# A nanobody against a bacterial STAS domain

The target was a STAS domain-containing protein from Micromonosporaceae, and its sequence may represent a single domain.

Target: MSAVQVEVTGELDLATAPALLEQVRTTLAGRPDAIVLDLTGVTFCDSSGINALVDAHTLAGAGGTTLRVTNPQRITRRALEITGVLPLLTGA

Starting nanobody: EVQLVESGGGLVQAGGSLRLSCVASGITISNNLLAWYRQPPGNERDWVATIVRKLTLYADSVKGRFTVSRDNAKNTLYLQMNSLEPEDTATYYCWDANSDIWGQGTLVTVSS

Predicted starting complex, target first:
């Protein structure tokens, strides 16, 4: 079983979403069993950031890779909770 | 100005169905993260369902009975509620995460 950990830092928003998705695409080229996005360094996440995380989850799943997130900080965790997306991304 | 207006609530007997509508104005909702919440009498707002891209997500309590969808041509979010139970009695709100705007709510009462 192969799992690749990816550190995500800074803002997740409309401006940064393409870079996140490109990083996920690059990681998927190795055909891992799982990708874990470590959100410890994420300081801001709006609806465009959430859209990007959902897009990454869908992209990985299309190729059979499980994408999960870990360590969402308080504001990011709250945004994922109130949208109902948190269980999807944490596997709970 | 961005506005969300819910409608379709009312009184229905247990086992019945209702379809709620949430019409958006001032924004196009086709790519937005949209959610339904409900607030039972005397309680906090609880998450019900979310639509984001092609993905639909549901609270465990409504899974299999409720369906969220959107109609891009009408700029409208829907909640189809089937097999209604008295515990579904609440004011239902739509929420657009992109604009952080809530509707005013529509009351659903399910009688036993």
């Amino acid at each position: 079983m192969s799992a690749v950990q990816v550190e995500v830092t800074g803002e997740l928003d409309l401006a940064t979403a393409p870079a996140l998705l490109e990083q996920v695409r690059t990681t998927l080229a190795g055909r891992p069993d799982a990708i874990v996005l470590d959100l410890t360094g994420v300081t801001f996440c709006d609806s465009s950031g959430i859209n990007a995380l959902v897009d990454a989850h869908t992209l990985a799943g299309a190729g059979g890779t499980t994408l999960r997130v870990t360590n969402p900080q308080r504001i990011t965790r709250r945004a994922l909770e109130i949208t109902g997306v948190l269980p999807l991304l944490t596997g709970a | 100005e961005v506005q969300l207006v819910e409608s379709g609530g009312g009184l229905v007997q247990a086992g019945g169905s209702l379809r709620l509508s949430c019409v958006a104005s001032g924004i196009t909702i086709s790519n937005n993260l949209l959610a339904w919440y409900r607030q039972p009498p005397g309680n906090e707002r609880d998450w019900v369902a979310t639509i984001v891209r092609k993905l639909t997500l549901y609270a465990d309590s409504v899974k299999g009975r409720f369906t969220v969808s959107r109609d891009n041509a009408k700029n409208t979010l829907y909640l189809q509620m089937n097999s209604l139970e008295p515990e579904d009695t609440a004011t239902y709100y739509c929420w657009d995460a992109n604009s952080d705007i809530w509707g005013q709510g529509t009351l659903v009462t399910v009688s036993s």

Numbering runs sequentially along each chain, without an antibody scheme. Every structure and every effect on binding described here came from computation rather than experiment.

The site was mostly helical. It combined the target's polar S47, N51, T58 and T83, acidic D55, and hydrophobic I50, A52, V54, I82, V85 and L88, along with G84 in a loop. The nanobody met it with all three CDR loops and with its own framework residues Y37 and W47. Each mutant was made from the best design so far, the parent, and compared with it.

## L to D at position 57

This mutant was annotated as strongly affinity-lowering in the prediction. The parent's L57, in CDR2, packed against target V85, whereas the mutant could not be placed with confidence. A charged carboxylate was probably a poor partner for a hydrophobic valine.

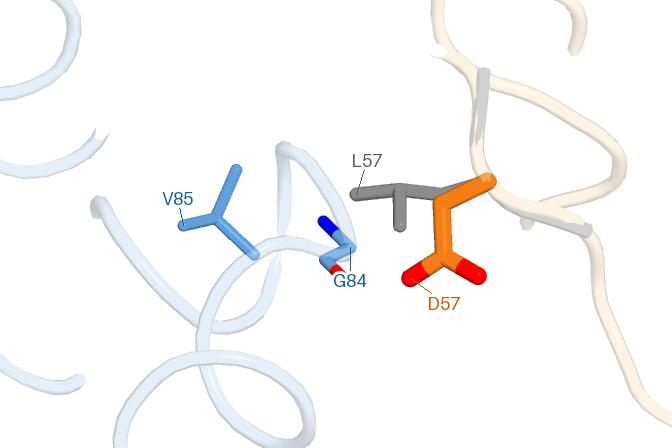
L to D at position 57, overlaid on the parent's pose near target G84 and V85, with the old side chain gray, the new one orange and target residues blue. In every panel, a dashed line is a polar contact in that particular model; the text counts only contacts that most of the models share.

## V to I at position 52

Predicted binding stayed about where it was. In CDR2, V52 rested on target N51 and V54, and isoleucine also reached I50. Elsewhere, binder W47 gained target T83 while binder W95 lost I82. An extra carbon seemed to fit without net benefit, and the parent was retained.

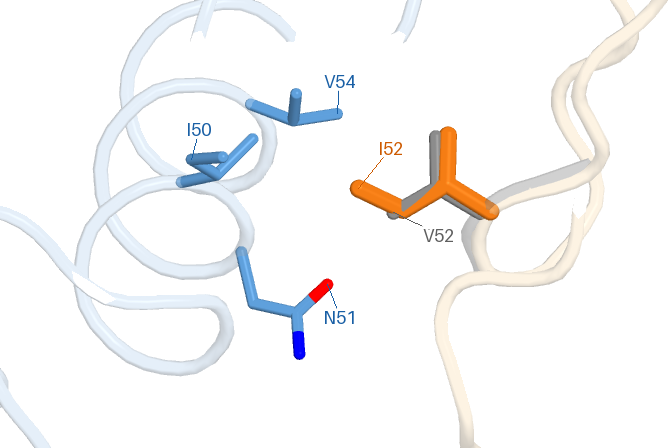
V to I at position 52, with target I50, N51 and V54.

## V to T at position 52 and D to K at position 100

The model suggested that this pair hardly affected recognition. Threonine only grazed target N51 and V54, where valine had packed, and position 100 in CDR3 had no lasting contact with either charge. Binder W47 gained target T83, and binder K54 gained D55. The separate effects were unresolved, and neither swap was kept.

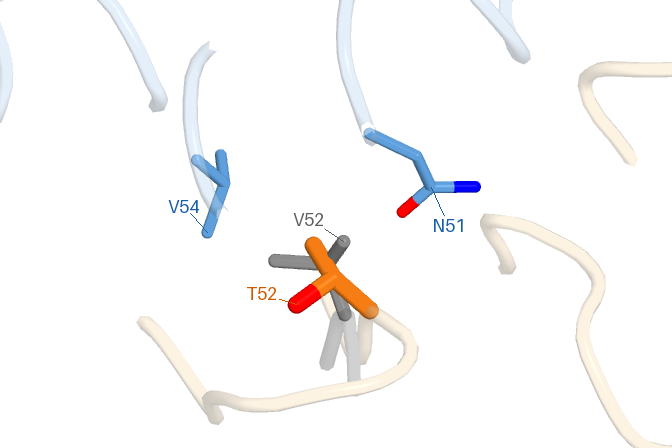
V to T at position 52, with target N51 and V54.

## N to S at position 31

Swapping in serine left an about equally good predicted binder. Both small polar residues merely brushed target N51 from CDR1, so there was probably little to gain or lose. The parent stood.

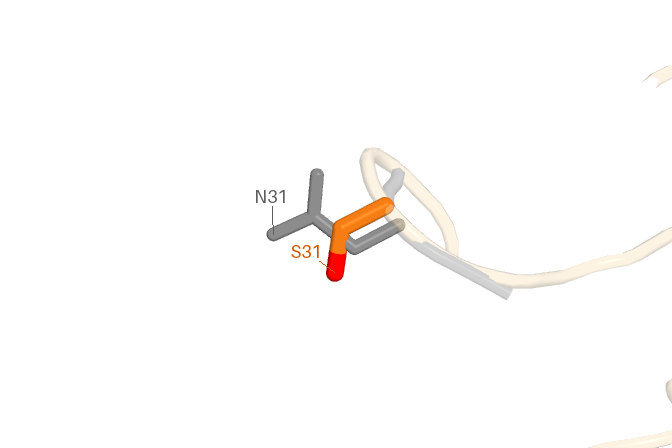
N to S at position 31, with no target residue close enough to draw.

## R to W at position 53

Tryptophan seemed to leave modelled affinity far lower. The parent's R53, in CDR2, lay against target N51 and formed a salt bridge with D55. The mutant had no reliable pose, but a bulky neutral ring could not have supplied that charge pairing.

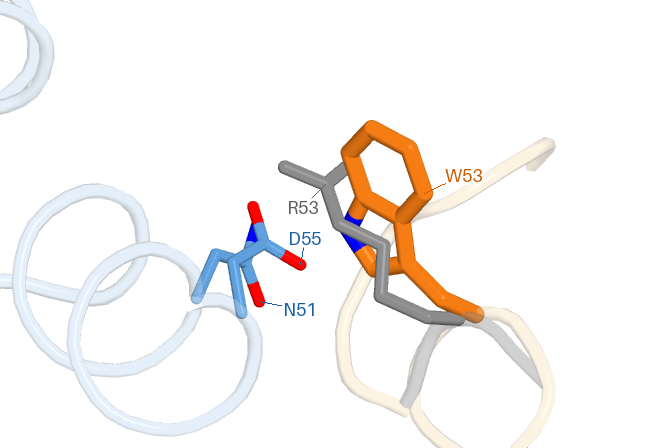
R to W at position 53, overlaid on the parent's pose near target N51 and D55.

## L to G at position 33

The computed annotation was that glycine made the nanobody bind worse. L33, in CDR1, had packed on target I50 and T83, and the mutant's placement was uncertain. Removing the side chain presumably left that hydrophobic surface uncovered.

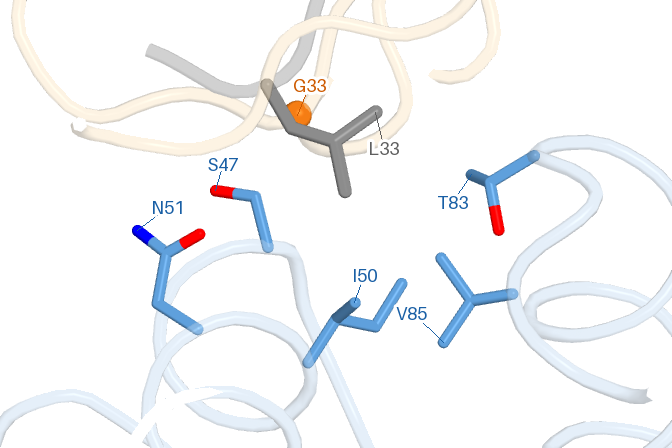
L to G at position 33, with target S47, I50, N51, T83 and V85.

## R to K at position 53

The prediction classed this swap as affinity-lowering. Lysine preserved the positive charge with which arginine engaged target D55, yet no dependable pose emerged. Charge alone was apparently insufficient; arginine's reach or its flat guanidinium group may also have mattered.

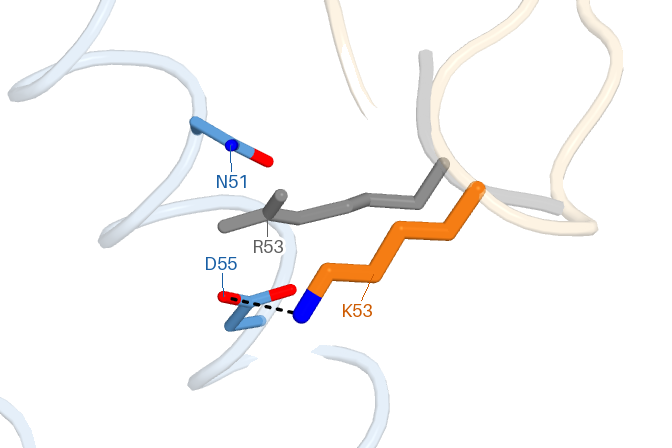
R to K at position 53, with target N51 and D55.

## V to D at position 52 and A to T at position 97

Predicted binding fell steeply. In the parent, V52 packed on target N51 and V54, while A97 in CDR3 skimmed S47. The mutant's position on the target was unresolved. Charge beside a hydrophobic residue, added bulk in CDR3, or both could have been responsible.

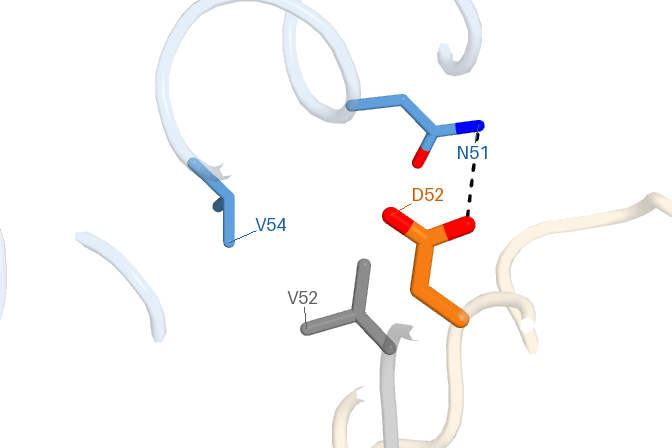
V to D at position 52, with target N51 and V54.

## A to G at position 97

The model suggested that glycine greatly enhanced recognition, and this mutant became the parent. Like alanine, it made only glancing contact with target S47. Around it, binder L33 gained target S47, binder W47 gained T83, and binder W95 lost I82. Removing the methyl group may have relieved crowding or let CDR3 adopt a more suitable backbone shape.

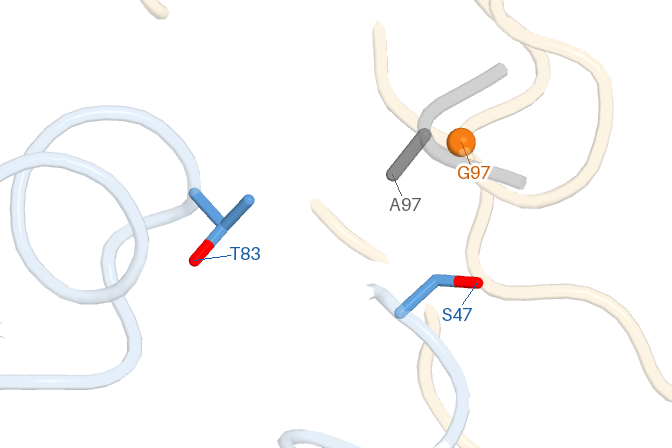
A to G at position 97, with target S47 and T83.

## N to R at position 32

Swapping in arginine gave a weaker predicted binder, so the parent stayed. Neither residue at this CDR1 position held a persistent contact with the target, and the contacts did not explain the loss.

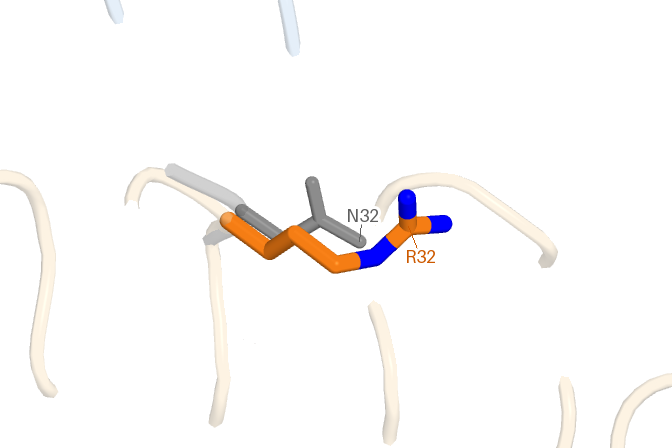
N to R at position 32, with no target residue close enough to draw.

## G to T at position 97

Threonine appeared to leave computed affinity much lower. It brushed target T83 as well as S47, while binder W95 regained I82 and binder L33 lost S47. With both alanine and threonine trailing glycine, this position seemed to favor minimal bulk or a freer backbone.

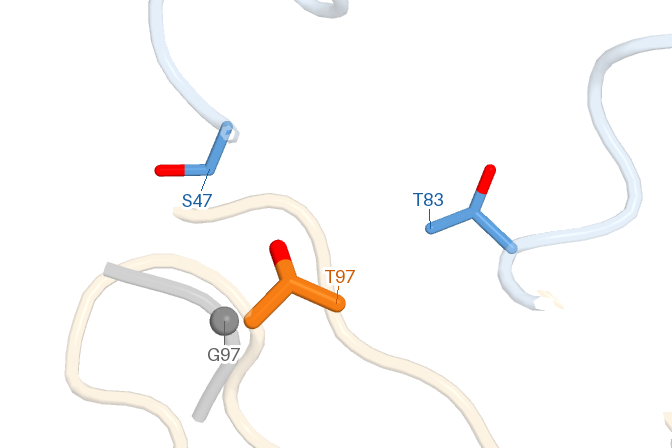
G to T at position 97, with target S47 and T83.

## N to D at position 31 and N to G at position 98

Together, these swaps were predicted to make the nanobody bind better, and both passed into the new parent. Position 31 still only skimmed target N51. In CDR3, glycine traded the hydrogen bond from N98 to target S47 for a light touch, and binder L33 lost its packing on S47. These contacts did not account for the gain, and neither swap could be credited alone.

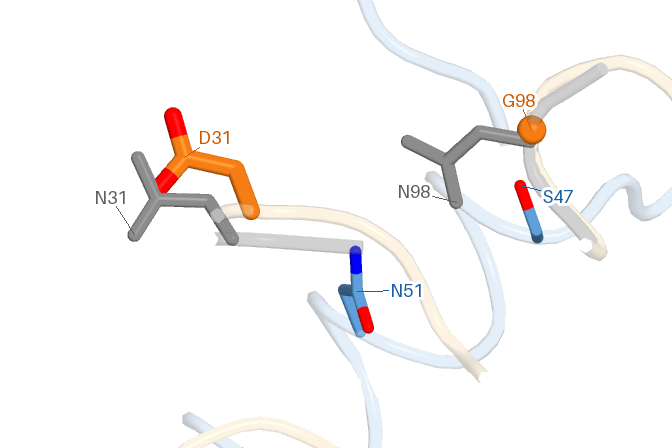
N to G at position 98 and N to D at position 31, with target S47 and N51.

## D to Y at position 31 and T to S at position 50

This pair was annotated as affinity-lowering in the model and was dropped. Tyrosine, like aspartate, hardly met target N51. Serine in CDR2 preserved threonine's hydrogen bond to the backbone of target T83. Binder L33 even gained target S47, and binder W47 gained I82, so the contacts revealed neither the cause nor the responsible swap.

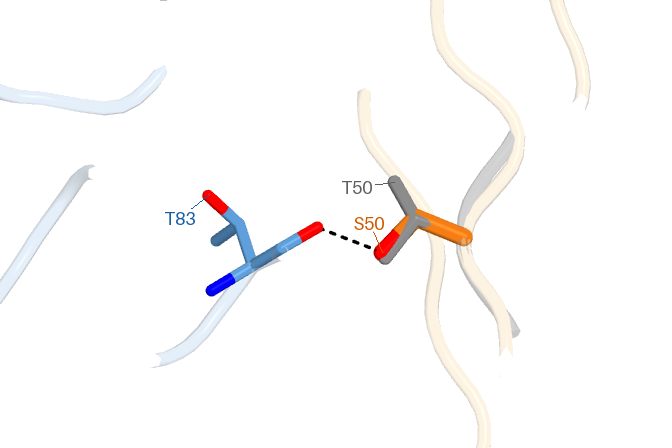
T to S at position 50, with target T83.

## R to L at position 53

Predicted binding went down. Leucine packed against target V54 and D55, but gave up arginine's salt bridge to D55 and its contact with N51. Hydrophobic packing was apparently an inadequate replacement beside an acidic residue.

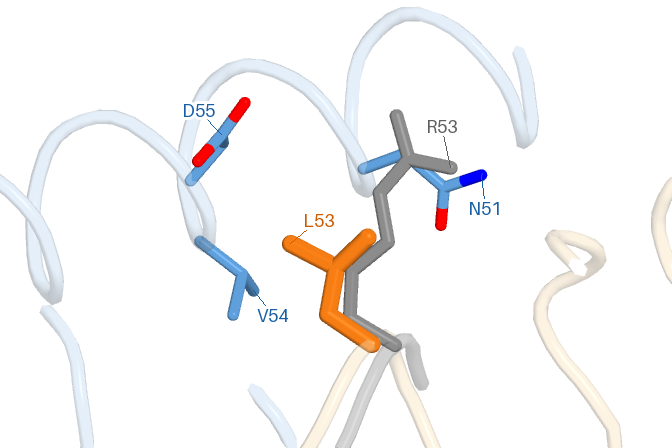
R to L at position 53, with target N51, V54 and D55.

## L to I at position 33

The model suggested that isoleucine hindered recognition. It kept target I50 and picked up S47 and N51, but lost T83. Branching nearer the backbone seemed to redirect the side chain toward more polar neighbors. As with glycine, the loss was consistent with a need for leucine's span from I50 to T83.

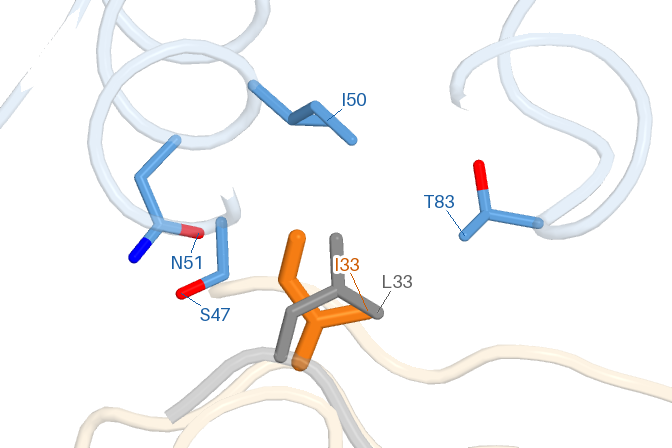
L to I at position 33, with target S47, I50, N51 and T83.

## R to K at position 53, in the later parent

Swapping in lysine here produced a much weaker predicted binder. It retained the salt bridge to target D55 but lost the packing on N51, while binder W47 gained a hydrogen bond to the backbone of target T83. Arginine's advantage plausibly lay in engaging N51 and D55 together.

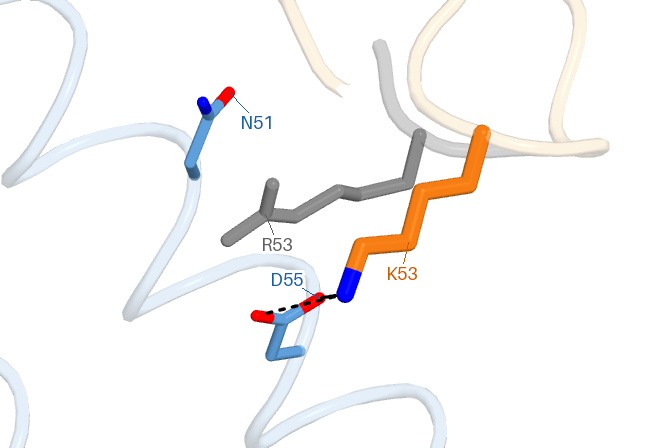
R to K at position 53, with target N51 and D55.

## V to L at position 52

Leucine seemed to leave modelled affinity far lower. It packed on target N51 and V54, as valine had, and binder W47 gained a hydrogen bond to the backbone of target T83. However, the neighboring binder R53 lost its packing on N51. Since isoleucine had been tolerated in an earlier parent, shape was a likelier cause than size.

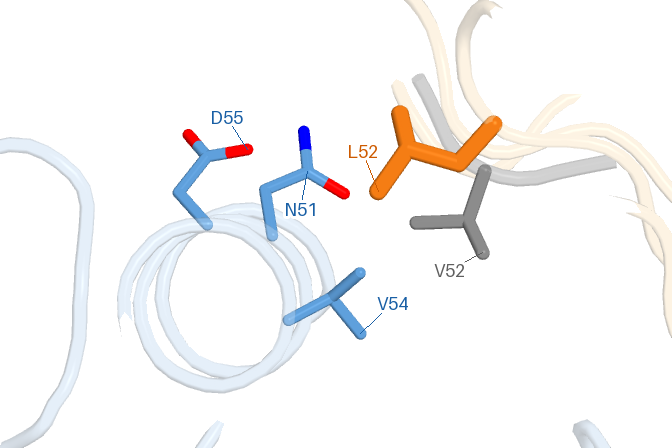
V to L at position 52, with target N51, V54 and D55.

## T to Y at position 50 and L to F at position 57

The computed annotation was that this pair made the nanobody bind far worse. T50 had hydrogen-bonded to the backbone of target T83, and L57 had packed on V85. No trustworthy pose was found for the mutant. Either aromatic ring, or both, may have crowded this stretch of the target.

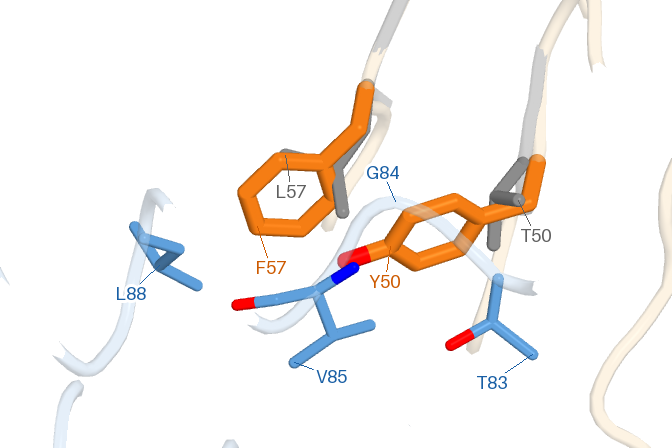
L to F at position 57 and T to Y at position 50, overlaid on the parent's pose near target T83, G84, V85 and L88.

## V to T at position 52

The prediction classed this swap as affinity-enhancing, and it was kept. Threonine retained the packing on target V54 but relinquished N51, which gained a hydrogen bond from the backbone of binder R53. Binder K54 packed on target D55, and binder W47 hydrogen-bonded to the backbone of T83. A more polar residue of valine's shape may have let CDR2 settle better. The earlier neutral result involved another parent and an accompanying swap, so the benefit may have depended on context.

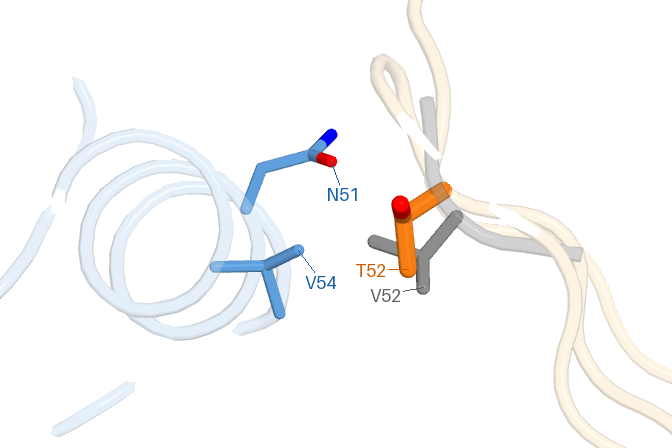
V to T at position 52, with target N51 and V54.

## The final design and what the target wanted

That last mutant was the best overall, with a confidently modelled interface and far better predicted binding than the start. It carried N to D at position 31, V to T at position 52, A to G at position 97 and N to G at position 98.

Final nanobody: EVQLVESGGGLVQAGGSLRLSCVASGITISDNLLAWYRQPPGNERDWVATITRKLTLYADSVKGRFTVSRDNAKNTLYLQMNSLEPEDTATYYCWDGGSDIWGQGTLVTVSS

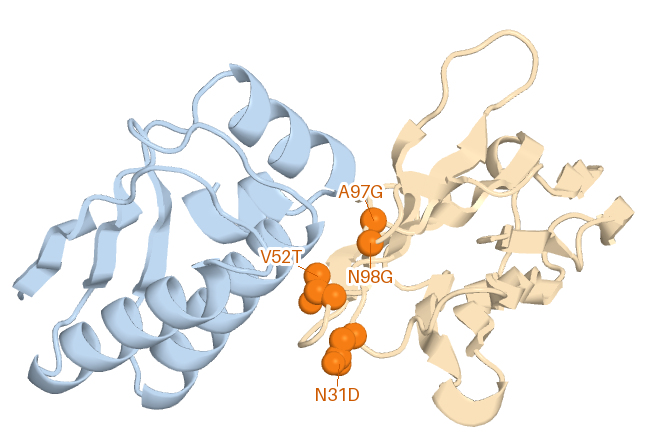
The final complex, with the target pale blue, the binder pale orange and side chains that differ from the start as orange spheres.

The predictions favored arginine at binder position 53, engaging target N51 and D55, and leucines at 33 and 57, covering target I50, T83 and V85. Position 52 suited a compact residue branched next to the backbone, best of all threonine, against target V54. Glycine was favored at 97. In the final model, the backbones of binder G97 and G98 hydrogen-bonded to target S47, and that of binder D31 to N51, although the swaps at 31 and 98 were supported only as a pair.

Binder Y37, W47 and T50 hydrogen-bonded to the target backbone at I82 and T83. Binder W95 packed on target T83, binder K54 on D55 and T58, and binder L55 on V54 and L88. Of these supporting positions, only 50 was varied, and never alone.

The predictions argued against replacing binder R53, even with lysine, and against glycine or isoleucine at 33, arginine at 32, leucine at 52, aspartate at 57, added bulk at 97, and paired aromatic rings at 50 and 57. Side-chain shape and room for the backbone appeared to matter more than simply adding contacts.